Side-chain edits in an antibody Fv against a SpoOB helical domain

A surface that mixes hydrophobic side chains with amides and charged groups asks a binder to cover the first without stranding the others away from water or a polar partner. The site considered here, two helices and their connecting loop in the SpoOB alpha-helical domain-containing protein of Thermoanaerobacterium, poses this problem to an antibody Fv.

Target sequence: MTKNDEEYLIEYINLKRHEYINDLQVLLGYAQLGKTDKIFEYIQKVIDKSNDERTVFNSGMDNIMKYIKNKIEDN

Starting design: VH: EVQLVESGGGLIQPGGSLRLSCAASGLTVSSNLMSWVRQAPGKGLEWVSVIGIDGRTNYADSVKGRFTISRDNSKNTLYLQMNSLRAEDTAVYYCARYYADDVSWGQGTLVTVSS VL: DIQMTQSPSSLSASVGDRVTITCQASQDIMDNVNWYQQKPGKAPKLLIYDADKLHTGVPSRFSGSGSGTDFTFTISSLQPEDIATYYCQQLFTFPLTFGQGTRLEIK

All structures, and every gain, loss or preservation of binding, are computed rather than measured. Numbering is sequential along each chain and follows no antibody scheme. Each mutant is made from and compared with the template, the best design so far.

The first mutant changes F to G at light-chain position 92, in CDR-L3, where the ring lies against target V26 and Y42. With this edit on the binder, predicted binding is down relative to the template. No reliable pose emerges, but glycine presumably leaves that hydrophobic patch uncovered. The phenylalanine stays.

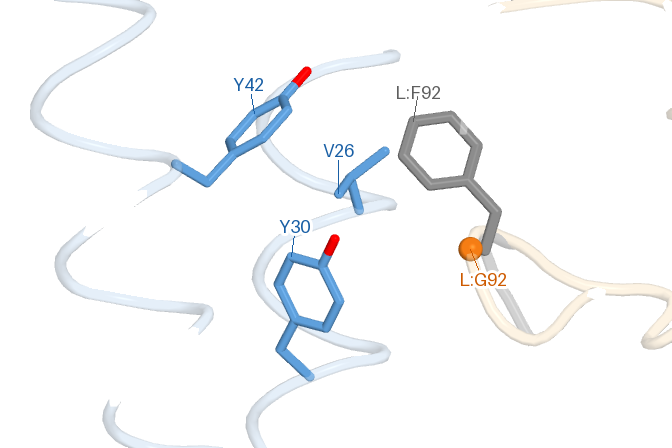
Light-chain F to G at position 92, with the old side chain in gray, the new residue in orange and target V26, Y30 and Y42 in blue. Here and below, any dashes link polar atoms that lie close in one sampled model; the text goes by what most predictions agree on, which may be fewer bonds.

Light-chain N32, in CDR-L1, hydrogen-bonds to target Y30 and K38 and rests against Y30. Introducing N to H at position 32 leaves predicted affinity about unchanged. Histidine keeps both interactions with Y30 but lacks the bond to K38. Elsewhere, heavy-chain Y99 meets target G34 and light-chain M30 leaves target Y42. These shifts may offset one another, and the edit is not adopted.

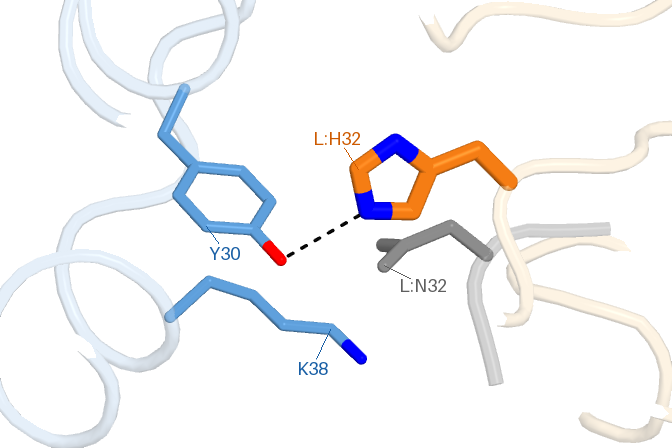
Light-chain N to H at position 32, with target Y30 and K38.

Heavy-chain Y98, in CDR-H3, sits against target L33. If the binder acquires Y to R at position 98, the complex is expected to be far less stable. The mutant cannot be placed with confidence. A likely cause is the exchange of an aromatic ring for a positive charge beside a leucine and near target K35.

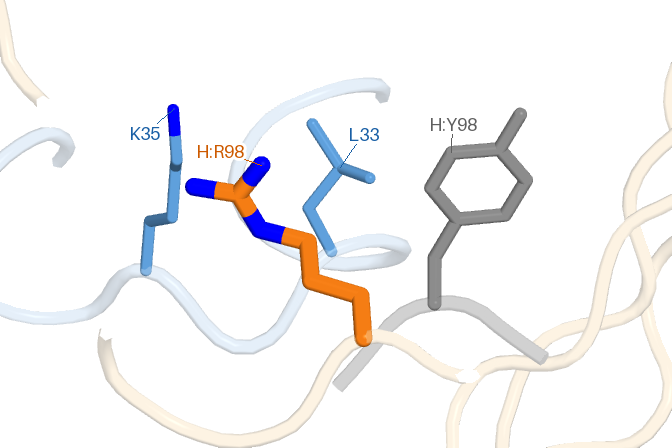
Heavy-chain Y to R at position 98, with target L33 and K35.

The next edit, Y to I at heavy-chain position 98, replaces the same ring over target L33. The modelled hold on the target is looser. There is no dependable pose to inspect, but hydrophobicity alone seems insufficient, perhaps because a short, branched side chain lacks the reach and flat face of tyrosine.

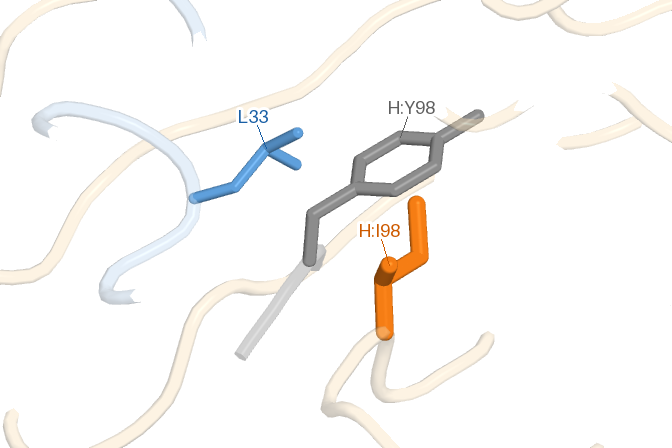
Heavy-chain Y to I at position 98, with target L33.

Changing D to S at light-chain position 50, in CDR-L2, replaces a carboxylate that forms salt bridges with target K35 and K38. Computed binding is down against the template. The mutant's pose is uncertain, though a neutral hydroxyl is probably a poor substitute for a negative charge next to these lysines.

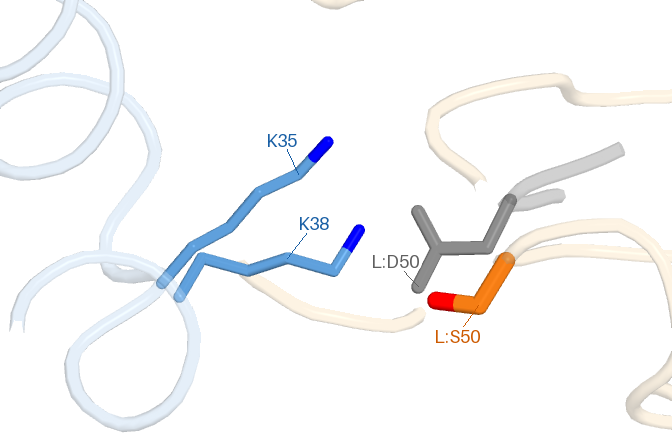
Light-chain D to S at position 50, with target K35 and K38.

Heavy-chain D54, in CDR-H2, hydrogen-bonds to target Q32. Introducing D to H at position 54 decreases predicted affinity. The new contacts cannot be assigned reliably, but the bulkier imidazole may fail to present an acceptor where the glutamine amide needs one. The starting design remains the template.

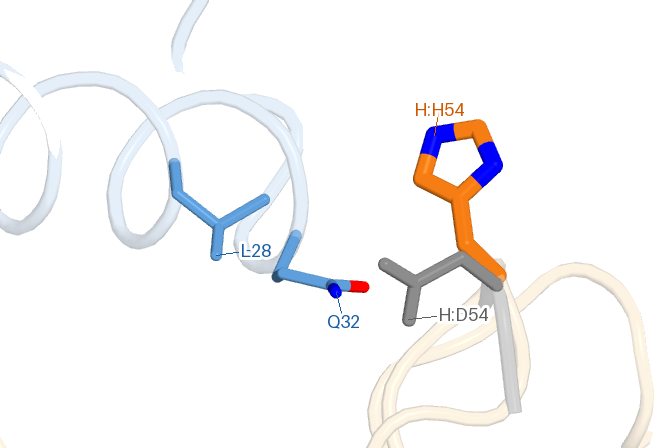
Heavy-chain D to H at position 54, laid onto the template's pose, with target L28 and Q32.

Heavy-chain A100, in CDR-H3, shares a backbone-to-backbone hydrogen bond with target L33. Assuming the binder acquires A to Q at position 100, the complex is predicted to be more stable. The bond persists, and glutamine also lies against target G34. The longer side chain plausibly takes advantage of the close approach that a loop glycine allows. This mutant becomes the template.

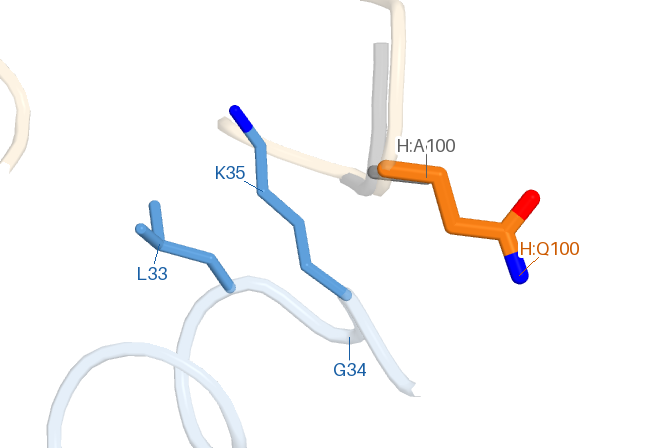
Heavy-chain A to Q at position 100, with target L33, G34 and K35.

The edit T to L at light-chain position 93, in CDR-L3, replaces a residue that only grazes target V26. The computed effect is a tighter hold. Leucine settles against target Q25 and V26, suggesting that its longer nonpolar side chain covers helical surface that threonine hardly reaches. The edit joins heavy-chain Q100 in the template.

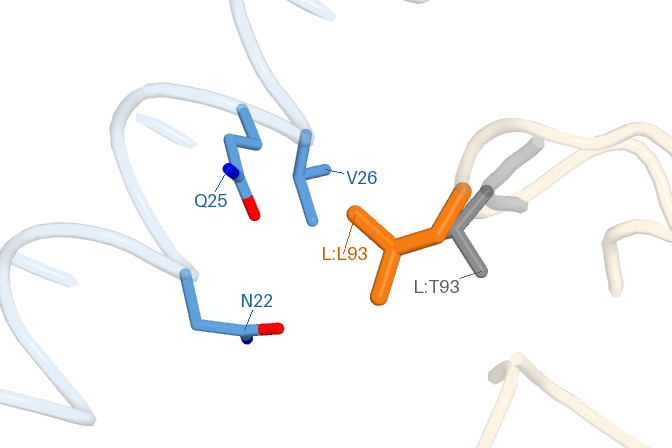
Light-chain T to L at position 93, with target N22, Q25 and V26.

On this template, F to G at light-chain position 92 again replaces the ring that contacts target V26 and Y42. Predicted binding goes down. Glycine makes no lasting contact, and light-chain N32 loses its bond to target K38. Light-chain L93 and F94 also part from target V26 and G29, respectively, although heavy-chain Q100 gains a hydrogen bond to the backbone of target G34. The ring thus appears to support neighboring contacts as well as its own.

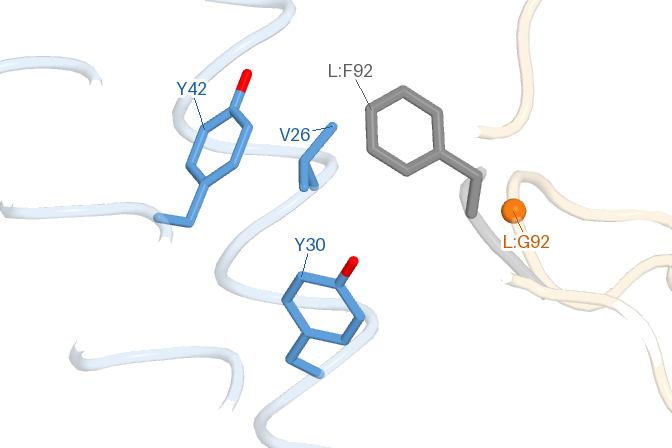
Light-chain F to G at position 92, alongside target V26, Y30 and Y42.

Heavy-chain G52, in CDR-H2, has only marginal contact with target Q32. Introducing G to A at position 52 lowers modelled affinity. Alanine does press against Q32, but heavy-chain I53 loses both its backbone hydrogen bond and its packing with that residue, and heavy-chain L33 separates from target L33. Even a methyl group seems to crowd this spot, and the glycine is retained.

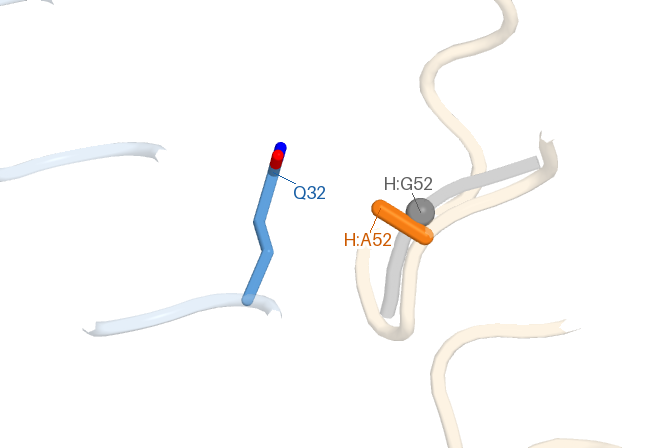
Heavy-chain G to A at position 52, with target Q32.

Another mutant carries Y to K at heavy-chain position 98, where tyrosine covers target L33. With this edit, the complex is expected to be far less stable. Lysine merely brushes target L33 and K35. Heavy-chain L33 and I53 lose their contacts with target Q32, including the backbone bond, while light-chain F94 comes to rest on it. As with arginine, a flexible cation probably cannot replace the ring's packing, and here the disturbance reaches other loops.

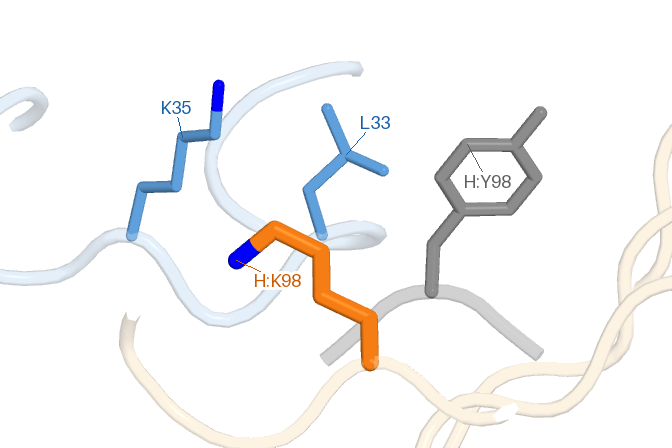
Heavy-chain Y to K at position 98, with target L33 and K35.

The edit L to W at heavy-chain position 33, in CDR-H1, replaces a side chain nestled against target Q32 and L33. The predicted hold is much looser. Tryptophan contacts target L33 but not Q32, heavy-chain I53 loses its backbone bond to target Q32, and light-chain L91 comes away from target L33. The indole is probably too large for the space and displaces its neighbors.

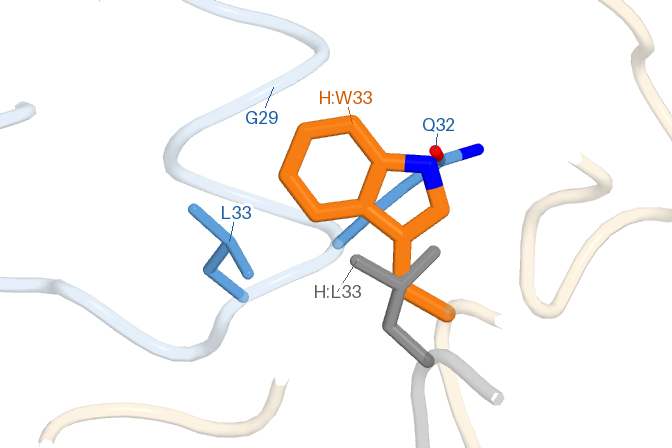
Heavy-chain L to W at position 33, with target G29, Q32 and L33.

Changing F to H at light-chain position 94, in CDR-L3, swaps the ring that lies over target G29. Computed binding is roughly flat against the template. Histidine instead hydrogen-bonds to target Q32, while heavy-chain I53 gives up its backbone bond to the same residue. The new bond may compensate for the lost contacts, and the template keeps phenylalanine.

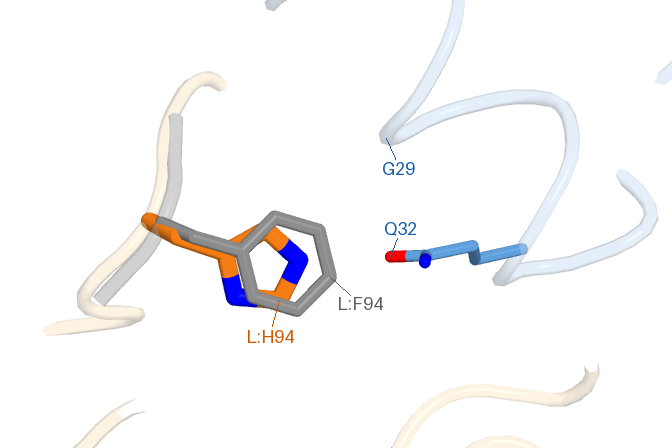
Light-chain F to H at position 94, with target G29 and Q32.

Light-chain F92 still spans target V26 and Y42 in the template. Introducing F to T at position 92 decreases predicted affinity. Threonine scarcely reaches V26 and misses Y42. As with glycine, light-chain N32 loses its bond to target K38, and heavy-chain Q100 gains one to the backbone of target G34. A small side chain apparently cannot bridge the two helices as the ring does.

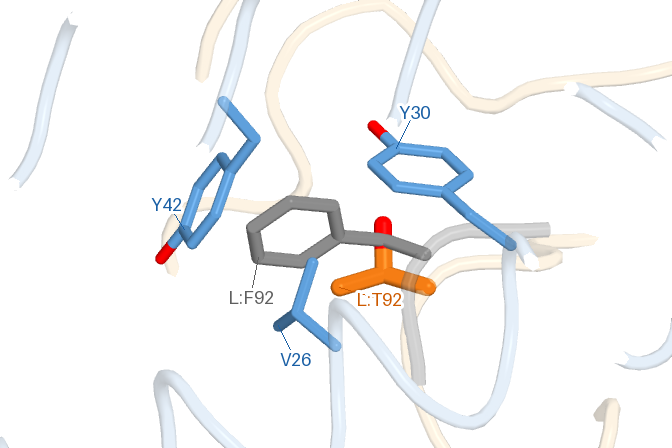
Light-chain F to T at position 92, with target V26, Y30 and Y42.

Light-chain L93 contacts target Q25 and V26. If the binder acquires L to I at position 93, the complex is expected to be about as stable as before. Isoleucine keeps V26 but not Q25, which suggests that nonpolar contact with the valine is what chiefly matters here. Leucine stays in the template.

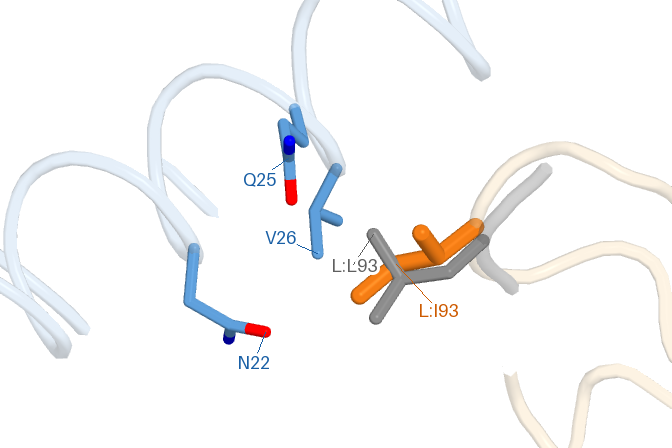
Light-chain L to I at position 93, with target N22, Q25 and V26.

The edit D to Y at heavy-chain position 101, in CDR-H3, replaces a residue with no consistent target contact. The modelled hold is tighter. Tyrosine lies along target K35, D37 and K38 and hydrogen-bonds to D37, although light-chain D50 loses its salt bridge to K35. The ring probably covers the lysines' aliphatic stems, and removing a negative charge near target D37 may also help. The edit is carried forward.

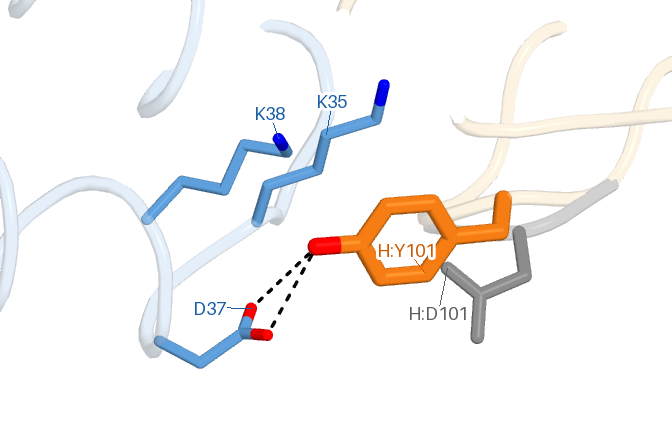
Heavy-chain D to Y at position 101, with target K35, D37 and K38.

The best design overall combines A to Q at heavy-chain position 100, D to Y at heavy-chain position 101 and T to L at light-chain position 93. It is predicted to bind far better than the starting design, and its interface is modelled with confidence.

Final design: VH: EVQLVESGGGLIQPGGSLRLSCAASGLTVSSNLMSWVRQAPGKGLEWVSVIGIDGRTNYADSVKGRFTISRDNSKNTLYLQMNSLRAEDTAVYYCARYYQYDVSWGQGTLVTVSS VL: DIQMTQSPSSLSASVGDRVTITCQASQDIMDNVNWYQQKPGKAPKLLIYDADKLHTGVPSRFSGSGSGTDFTFTISSLQPEDIATYYCQQLFLFPLTFGQGTRLEIK

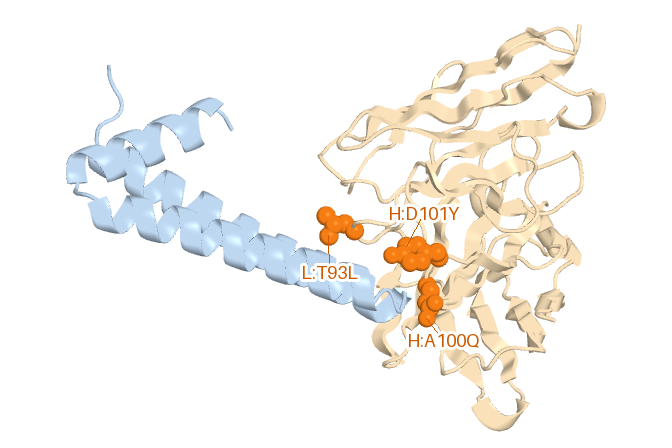
The whole final complex, with the target in pale blue, the binder in pale orange and the side chains that differ from the start as orange spheres.

The predictions favor a binder that surrounds target Q32 and L33 with closely fitted side chains: tyrosine at heavy-chain position 98, leucines at heavy-chain position 33 and light-chain position 91, and a compact hydrogen-bond acceptor at heavy-chain position 54. Glycine at heavy-chain position 52 appears to leave room for the adjacent backbone to bond to target Q32. Over target V26 and Y42, they favor an aromatic ring at light-chain position 92, with leucine or isoleucine beside it at 93. Along the target loop and the start of the following helix, they favor heavy-chain Q100 and Y101, together with a carboxylate at light-chain position 50 facing target K38. Light-chain positions 32 and 94 tolerate histidine without clear gain.

The edits to avoid, by the same predictions, are above all a positive charge at heavy-chain position 98 and tryptophan at heavy-chain position 33. Also disfavored are isoleucine at heavy-chain position 98, added bulk at heavy-chain position 52, histidine at heavy-chain position 54, a small residue at light-chain position 92 and loss of the acid at light-chain position 50.